# Mutating a minibinder against an XRE-family regulator

The binder covers a mostly helical surface that joins a stretch near the target's N terminus to its C-terminal region, with leucines and phenylalanines lying among charged and polar side chains. The target is a Micrococcaceae transcriptional regulator with an XRE-family helix-turn-helix domain.

Target sequence: MTRQTQLIRQIRSRLALLDRTQRDLGQSLGLGHAAISARMNGHRDFSFTELEKVATFLEVPLHELLTFERDGVMSQ

Starting minibinder, 82 residues: MSEEGKKLLEKLKEYARKKGLIAGDSDDEEKYYLPYAQAIIDMAMEHGREKGDEEEGRELIKKVFDVFEKYIRKRLAEKAAQ

Here is the predicted structure of the unmutated complex.
């Protein structure tokens, strides 16, 4: 599984936790509906500046979005 | 940027090229941040396995991300200061 796919899953999970939508995220990034959809479907990569804004919007450090620790929960 | 930071960035770029995570556009790190992020994690965890110390691998992830983000922010600030 690629980092892009894992990142998208983390973004969706955080959006749900914050009760926010993909459209809300797109507006925060200055992206139209098609542009944010292409990134969330994996058709386009997020740039660094876009990822920086995503991290701010989701209230999480950028490196944590990229280094999700699924094993940490399961290893207990 | 410190000499340690420069060495880490050089190692990161070489690792990413060697593993095929970036395809010849390595100088556009802002656009290809996700492939580099994958390379950081893979390289640092390999280091941890070689040392037999997973915590050292996780510490290296944080260090290289910090260096890489500072580098990217510096490059972006230079472009914006027109």
């Amino acid at each position: 599984m690629t980092r892009q796919t894992q990142l998208i899953r983390q973004i969706r999970s955080r959006l749900a936790l914050l009760d926010r939508t993909q459209r809300d995220l797109g507006q925060s990034l200055g992206l139209g509906h098609a542009a944010i959809s292409a990134r969330m479907n994996g058709h386009r990569d997020f740039s660094f500046t876009e990822l920086e804004k995503v991290a701010t919007f989701l209230e999480v450090p950028l490196h944590e979005l990229l280094t999700f620790e699924r094993d940490g929960v399961m290893s207990q | 940027m410190s000499e340690e930071g420069k060495k880490l960035l050089e190692k990161l770029k070489e690792y990413a090229r060697k593993k095929g995570l970036i395809a010849g556009d390595s100088d556009d790190e802002e656009k290809y941040y996700l492939p580099y992020a994958q390379a950081i994690i893979d390289m640092a965890m390999e280091h941890g396995r070689e040392k037999g110390d997973e915590e050292e691998g996780r510490e290296l992830i944080k260090k290289v991300f910090d260096v890489f983000e500072k580098y990217i922010r510096k490059r972006l600030a230079e472009k914006a200061a027109q």

All structures and binding changes here are computed, not measured. Each trial mutates the working design, meaning the best one so far, and is judged against it.

## 1. Position 30

Mutating binder glutamate 30 to methionine seems to diminish predicted affinity. Glu30 sits in a loop and makes a backbone-to-backbone hydrogen bond with target Phe48, whereas the variant cannot be placed reliably. Methionine has the same backbone, so that bond alone does not explain the loss.

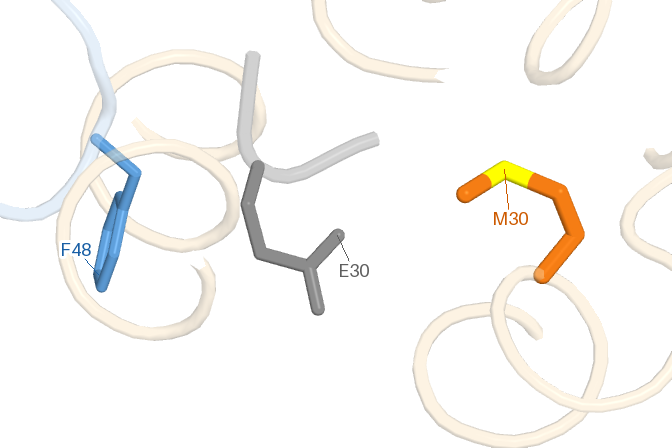
Glutamate 30 (gray) to methionine (orange), laid onto the earlier pose beside target Phe48 (blue). Each close-up shows one of several predicted models, with close polar atoms joined by dashes; a bond that most other predictions lack is treated as absent in the text.

## 2. Position 33

With tyrosine 33 changed to phenylalanine, predicted recognition of the target is about the same. The ring, on binder helix 2, keeps target Phe48, Leu51 and Leu66 but leaves Leu62. Binder Glu30 gains hydrogen bonds to target Ser47 and Thr49, while binder Ala37 loses target Leu66. These changes may cancel, and tyrosine stays.

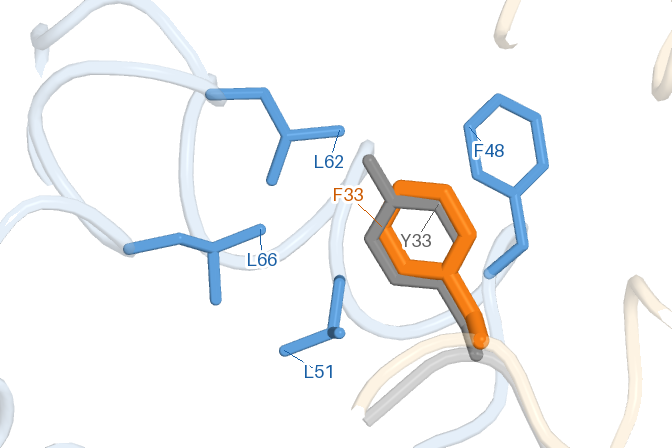
Tyrosine 33 to phenylalanine, with target Phe48, Leu51, Leu62 and Leu66.

## 3. Positions 61 and 69

Isoleucine 61 to histidine plus glutamate 69 to arginine: predicted binding improves greatly over the working design. Both lie on binder helix 3. Ile61 only grazes target Thr67, whereas His61 rests against target His63. Arg69 keeps the glutamate's contact with target Phe48, adds target Leu62 and forms a salt bridge with target Glu52.

The pose also shifts: binder Tyr33 trades target Leu62 and Leu66 for Ser47 and a hydrogen bond to the Phe46 backbone, and binder Leu34 trades target Leu7 for Phe68. Arginine's long stem and positive tip plausibly suit a greasy patch bordered by an acid, but neither mutation is tested alone. Both carry forward.

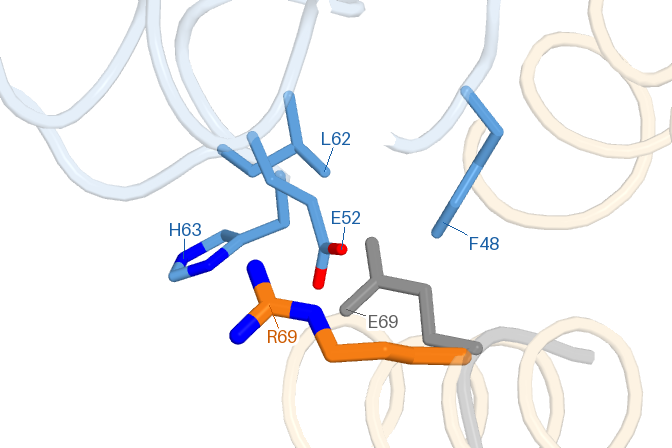
Glutamate 69 to arginine, with target Phe48, Glu52, Leu62 and His63.

## 4. Positions 65 and 66

For phenylalanine 65 to leucine with aspartate 66 to isoleucine, the prediction is sharply reduced binding. On helix 3, Phe65 lies against target Leu62, His63 and Leu66, while binder Asp66 has no consistent partner. The variant finds no dependable pose, and this trial alone cannot divide the blame.

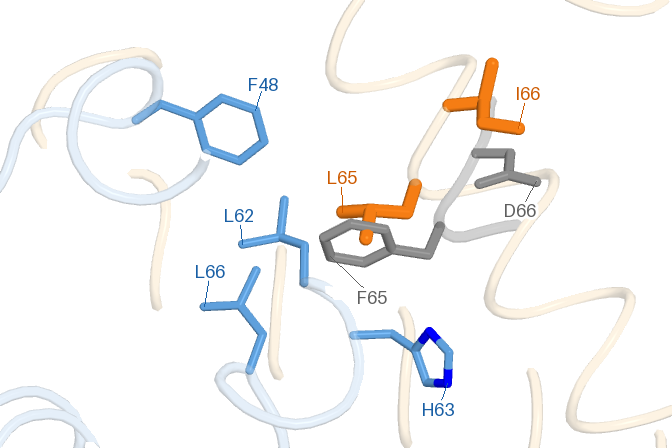
Phenylalanine 65 to leucine and aspartate 66 to isoleucine, with target Phe48, Leu62, His63 and Leu66.

## 5. Position 30

With glutamate 30 changed to histidine, the modelled grip loosens. Glu30 now only brushes target Phe48, and histidine makes no lasting contact. A like-charge approach between binder Arg49 and target Arg70 disappears, which ought to help, so the contacts leave this loss unexplained.

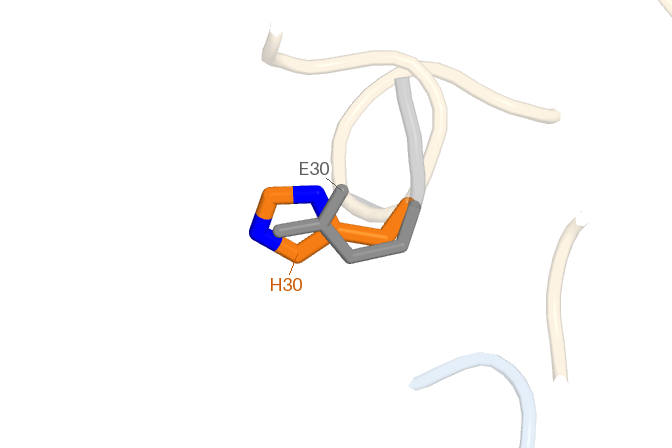
Glutamate 30 to histidine, with no target residue near enough to draw.

## 6. Positions 34 and 38

Computationally, the binder carrying leucine 34 to tryptophan and glutamine 38 to methionine binds far less favorably than the working design. Both original helix 2 residues touch target Arg3 and Phe68, and Leu34 also reaches target Gln4. No convincing complex emerges. Tryptophan may be too bulky, though its effect is not isolated.

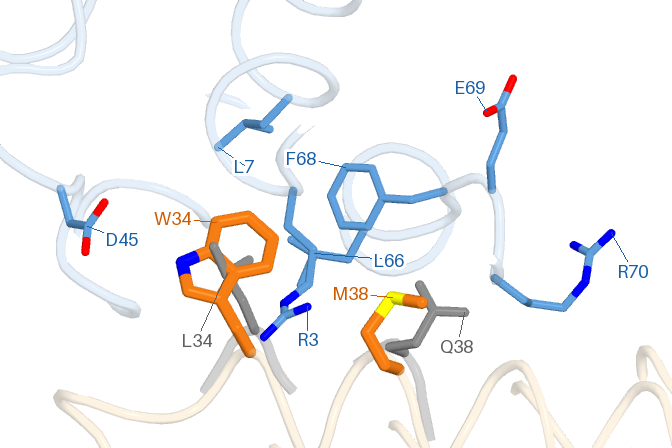
Leucine 34 to tryptophan and glutamine 38 to methionine, with target residues including Arg3, Leu7 and Phe68.

## 7. Position 34

Leucine 34 to alanine seems to diminish predicted affinity severely. The binder no longer settles into a clear pose, probably because a methyl group cannot span target Arg3, Gln4 and Phe68 as leucine does.

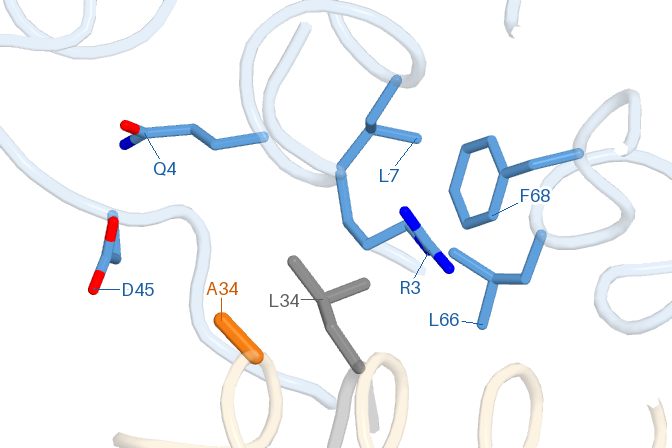
Leucine 34 to alanine, with target residues including Arg3, Gln4 and Phe68.

## 8. Position 37

In the alanine 37 to tyrosine variant, predicted recognition is much poorer. This helix 2 position keeps target Leu66 and gains Phe48, and binder Pro35 gains target Arg3, but binder His61 loses target His63. A large ring may disturb the close fit that alanine allows.

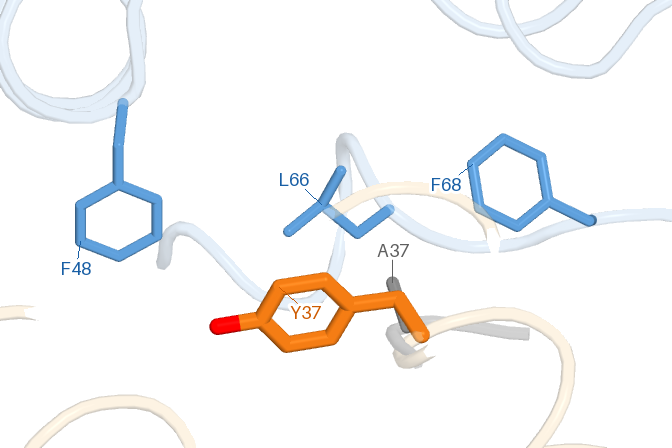
Alanine 37 to tyrosine, with target Phe48, Leu66 and Phe68.

## 9. Position 38

Glutamine 38 to glutamate: predicted binding deteriorates steeply. Gln38 sits against target Arg3 and Phe68, and the variant has no trustworthy placement. An acid beside arginine looks attractive, but stripping water from the charge, or repulsion from nearby target Glu69, may outweigh that.

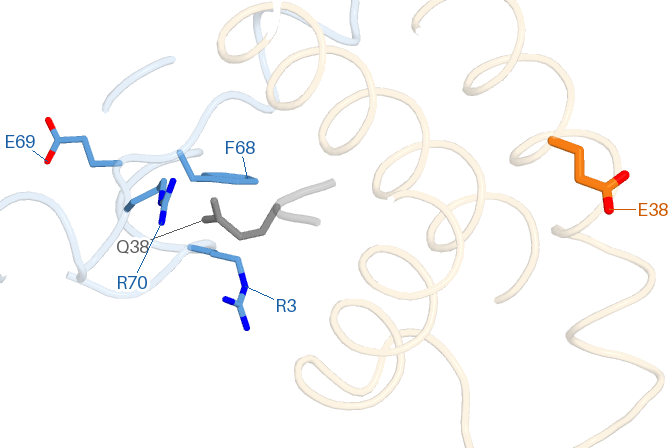
Glutamine 38 to glutamate, laid onto the earlier pose, with target Arg3, Phe68, Glu69 and Arg70.

## 10. Positions 30 and 35

For glutamate 30 to histidine with proline 35 to lysine, the prediction is much weaker binding. Glu30 skims target Phe48 and Pro35, on helix 2, skims target Arg3. Such light contacts do not explain why the variant lacks a reliable pose.

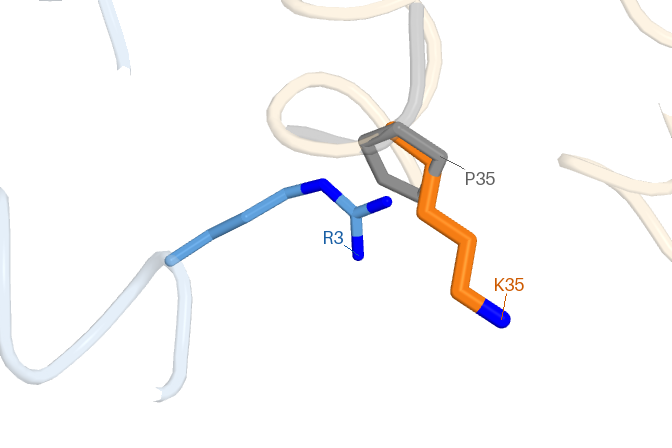
Proline 35 to lysine, with target Arg3.

## 11. Position 65

With phenylalanine 65 to leucine alone, the modelled grip loosens dramatically. Leucine still touches target Leu62, His63 and Leu66, and binder Phe68 gains target Phe48. The broad aromatic ring presumably fills this site better. The mutation is thus damaging even without its partner from trial 4.

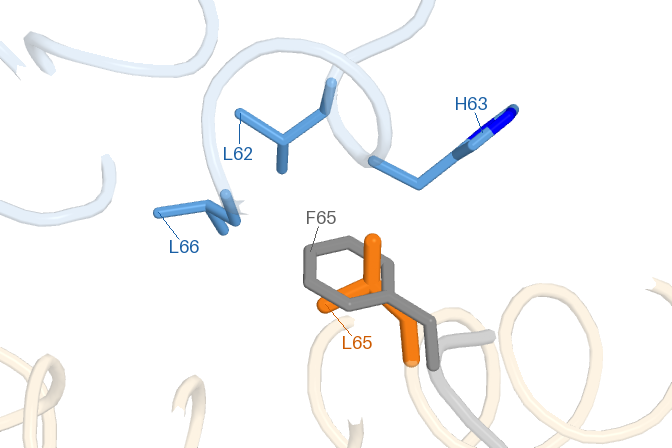
Phenylalanine 65 to leucine, with target Leu62, His63 and Leu66.

## 12. Position 76

Computationally, the binder carrying leucine 76 to tyrosine binds far less favorably. Leu76, late in helix 3, hardly reaches target Thr49, while tyrosine lies against target Phe48. That apparent gain gives no clue to the loss.

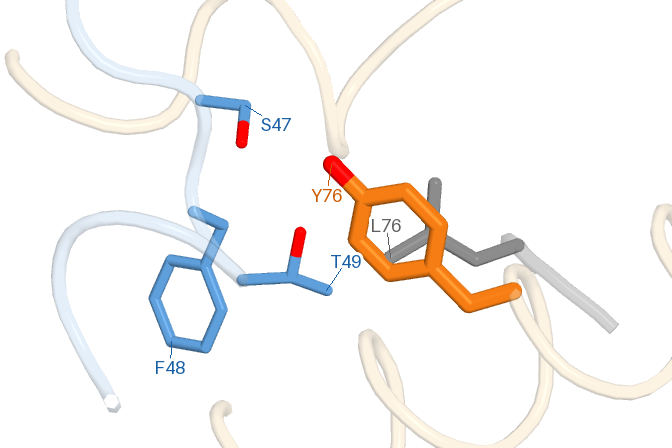
Leucine 76 to tyrosine, with target Ser47, Phe48 and Thr49.

## 13. Position 33

Tyrosine 33 to valine seems to cut predicted affinity drastically. Tyr33 hydrogen bonds to the backbone of target Phe46 and covers target Ser47, Phe48 and Leu51, while the variant's placement is uncertain. Phenylalanine's tolerance in trial 2 suggests that the ring matters most, although that trial precedes the pose shift and this hydrogen bond.

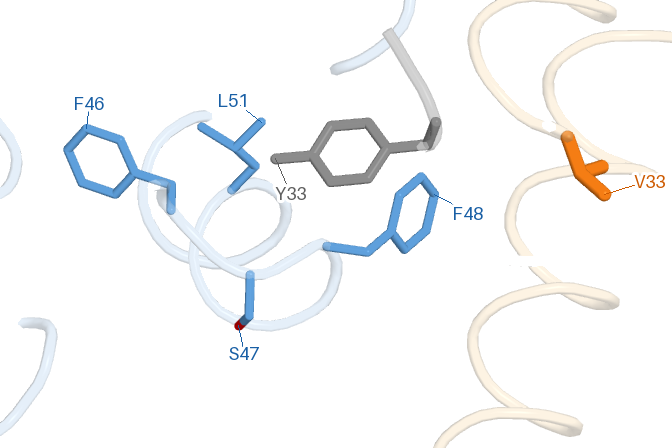
Tyrosine 33 to valine, laid onto the earlier pose, with target Phe46, Ser47, Phe48 and Leu51.

## 14. Positions 65 and 69

With phenylalanine 65 to glutamine and arginine 69 to histidine, predicted recognition is far poorer. No firm pose results. The pair removes both the ring against target Leu62, His63 and Leu66 and the arginine paired with target Glu52, and either loss could contribute.

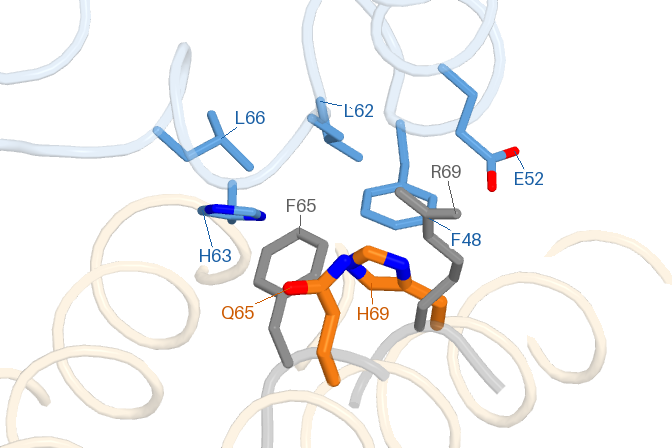
Arginine 69 to histidine and phenylalanine 65 to glutamine, with target Phe48, Glu52, Leu62, His63 and Leu66.

## 15. Position 38

Glutamine 38 to tyrosine: predicted binding falls far below the working design. Tyrosine keeps target Arg3 but loses Phe68, and the binder moves. Its Asp42 gains a salt bridge with target Arg3 and its Ile41 reaches target Leu66, but its Leu34 loses target Arg3 and Phe68, and its Ala37 loses target Leu66. The ring appears to displace helix 2 from a better fit.

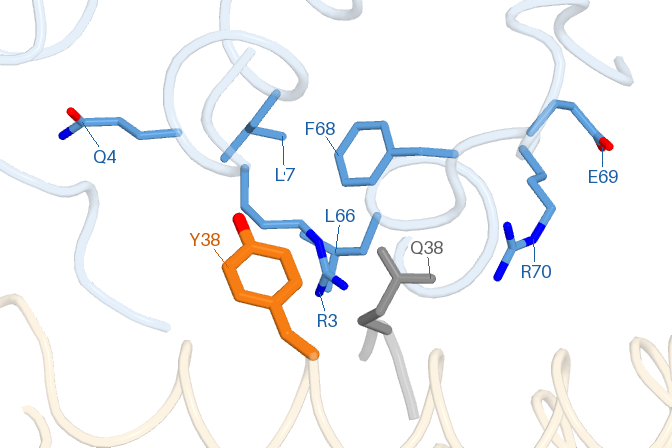
Glutamine 38 to tyrosine, with target residues including Arg3, Leu66 and Phe68.

## 16. Position 41

For isoleucine 41 to methionine, the prediction is enhanced binding. Both side chains reach from helix 2 to target Thr67 and Phe68, and binder Pro35 now settles against target Arg3. Flexible, unbranched methionine may conform better to this target loop. The mutation joins the working design.

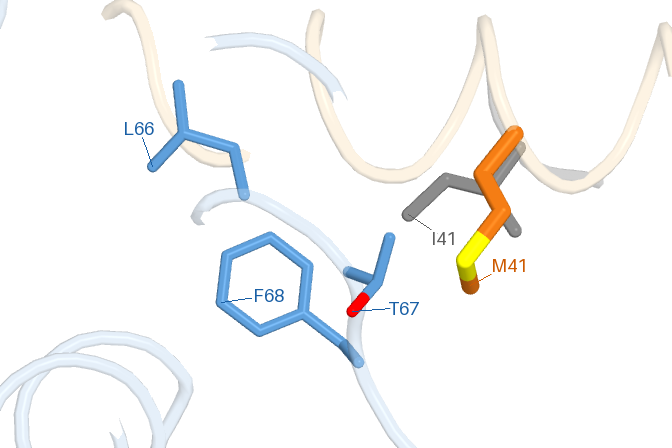
Isoleucine 41 to methionine, with target Leu66, Thr67 and Phe68.

## 17. Position 30

With glutamate 30 to histidine on this new background, the modelled grip loosens greatly. Either residue only grazes target Phe48, though binder Leu34 loses target Gln4. The contacts explain little, and an indirect effect through the loop is possible.

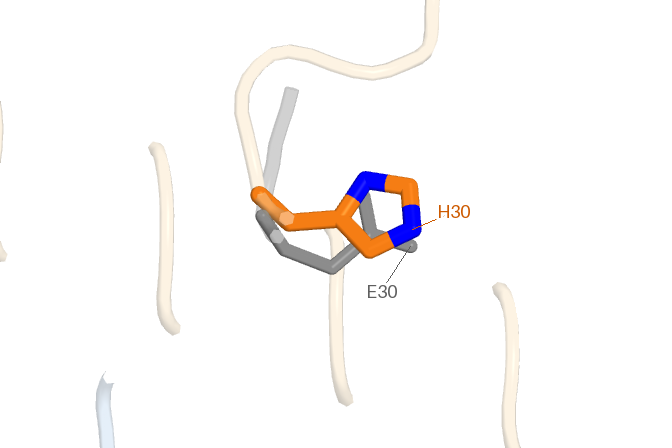
Glutamate 30 to histidine, with no target residue within drawing range.

## 18. Position 35

Computationally, the binder carrying proline 35 to lysine binds much less favorably. Proline rests against target Arg3, whereas lysine scarcely meets it, perhaps because the two positive charges repel.

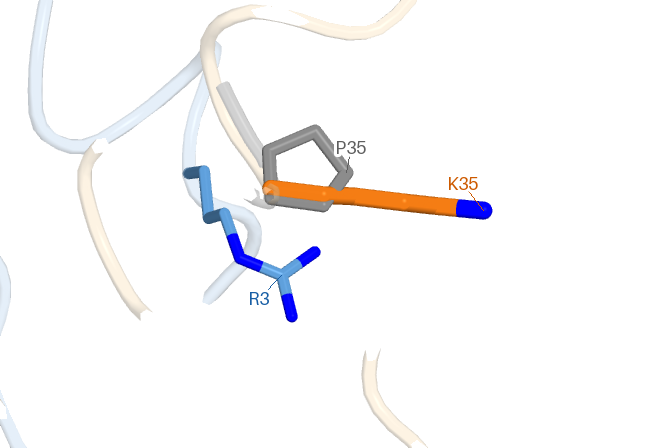
Proline 35 to lysine, with target Arg3.

## The final design and what the target wants

The best design carries isoleucine 41 to methionine, isoleucine 61 to histidine and glutamate 69 to arginine. It is predicted to bind far better than the start, with a confidently modelled interface.

Final sequence: MSEEGKKLLEKLKEYARKKGLIAGDSDDEEKYYLPYAQAIMDMAMEHGREKGDEEEGRELHKKVFDVFRKYIRKRLAEKAAQ

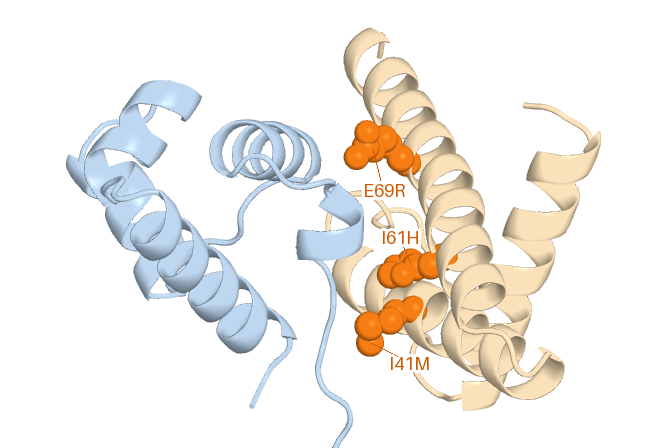
The final complex, with the target pale blue, the binder pale orange and side chains that differ from the start as orange spheres.

On binder helix 2, the predictions favor an aromatic ring at 33 against target Phe48 and Leu51, and a small residue at 37 against target Leu66. They prefer leucine at 34, proline at 35 and neutral glutamine at 38 around target Arg3, with methionine at 41 against target Thr67 and Phe68.

On helix 3, they favor phenylalanine at 65 over target Leu62, His63 and Leu66. Histidine at 61 and arginine at 69 are favored as a pair, facing target His63 and Glu52 respectively. Binder Ile72 on target Phe48 and binder Arg73 on target Glu52 also take part, though neither is varied.

The predictions argue against shrinking binder positions 33, 34 or 65, placing tyrosine at 37, 38 or 76, putting lysine at 35 or glutamate at 38, and replacing Glu30 with methionine or histidine. Several losing variants gain contacts, so preserving the fit of both helices appears to matter more than touching more of the target.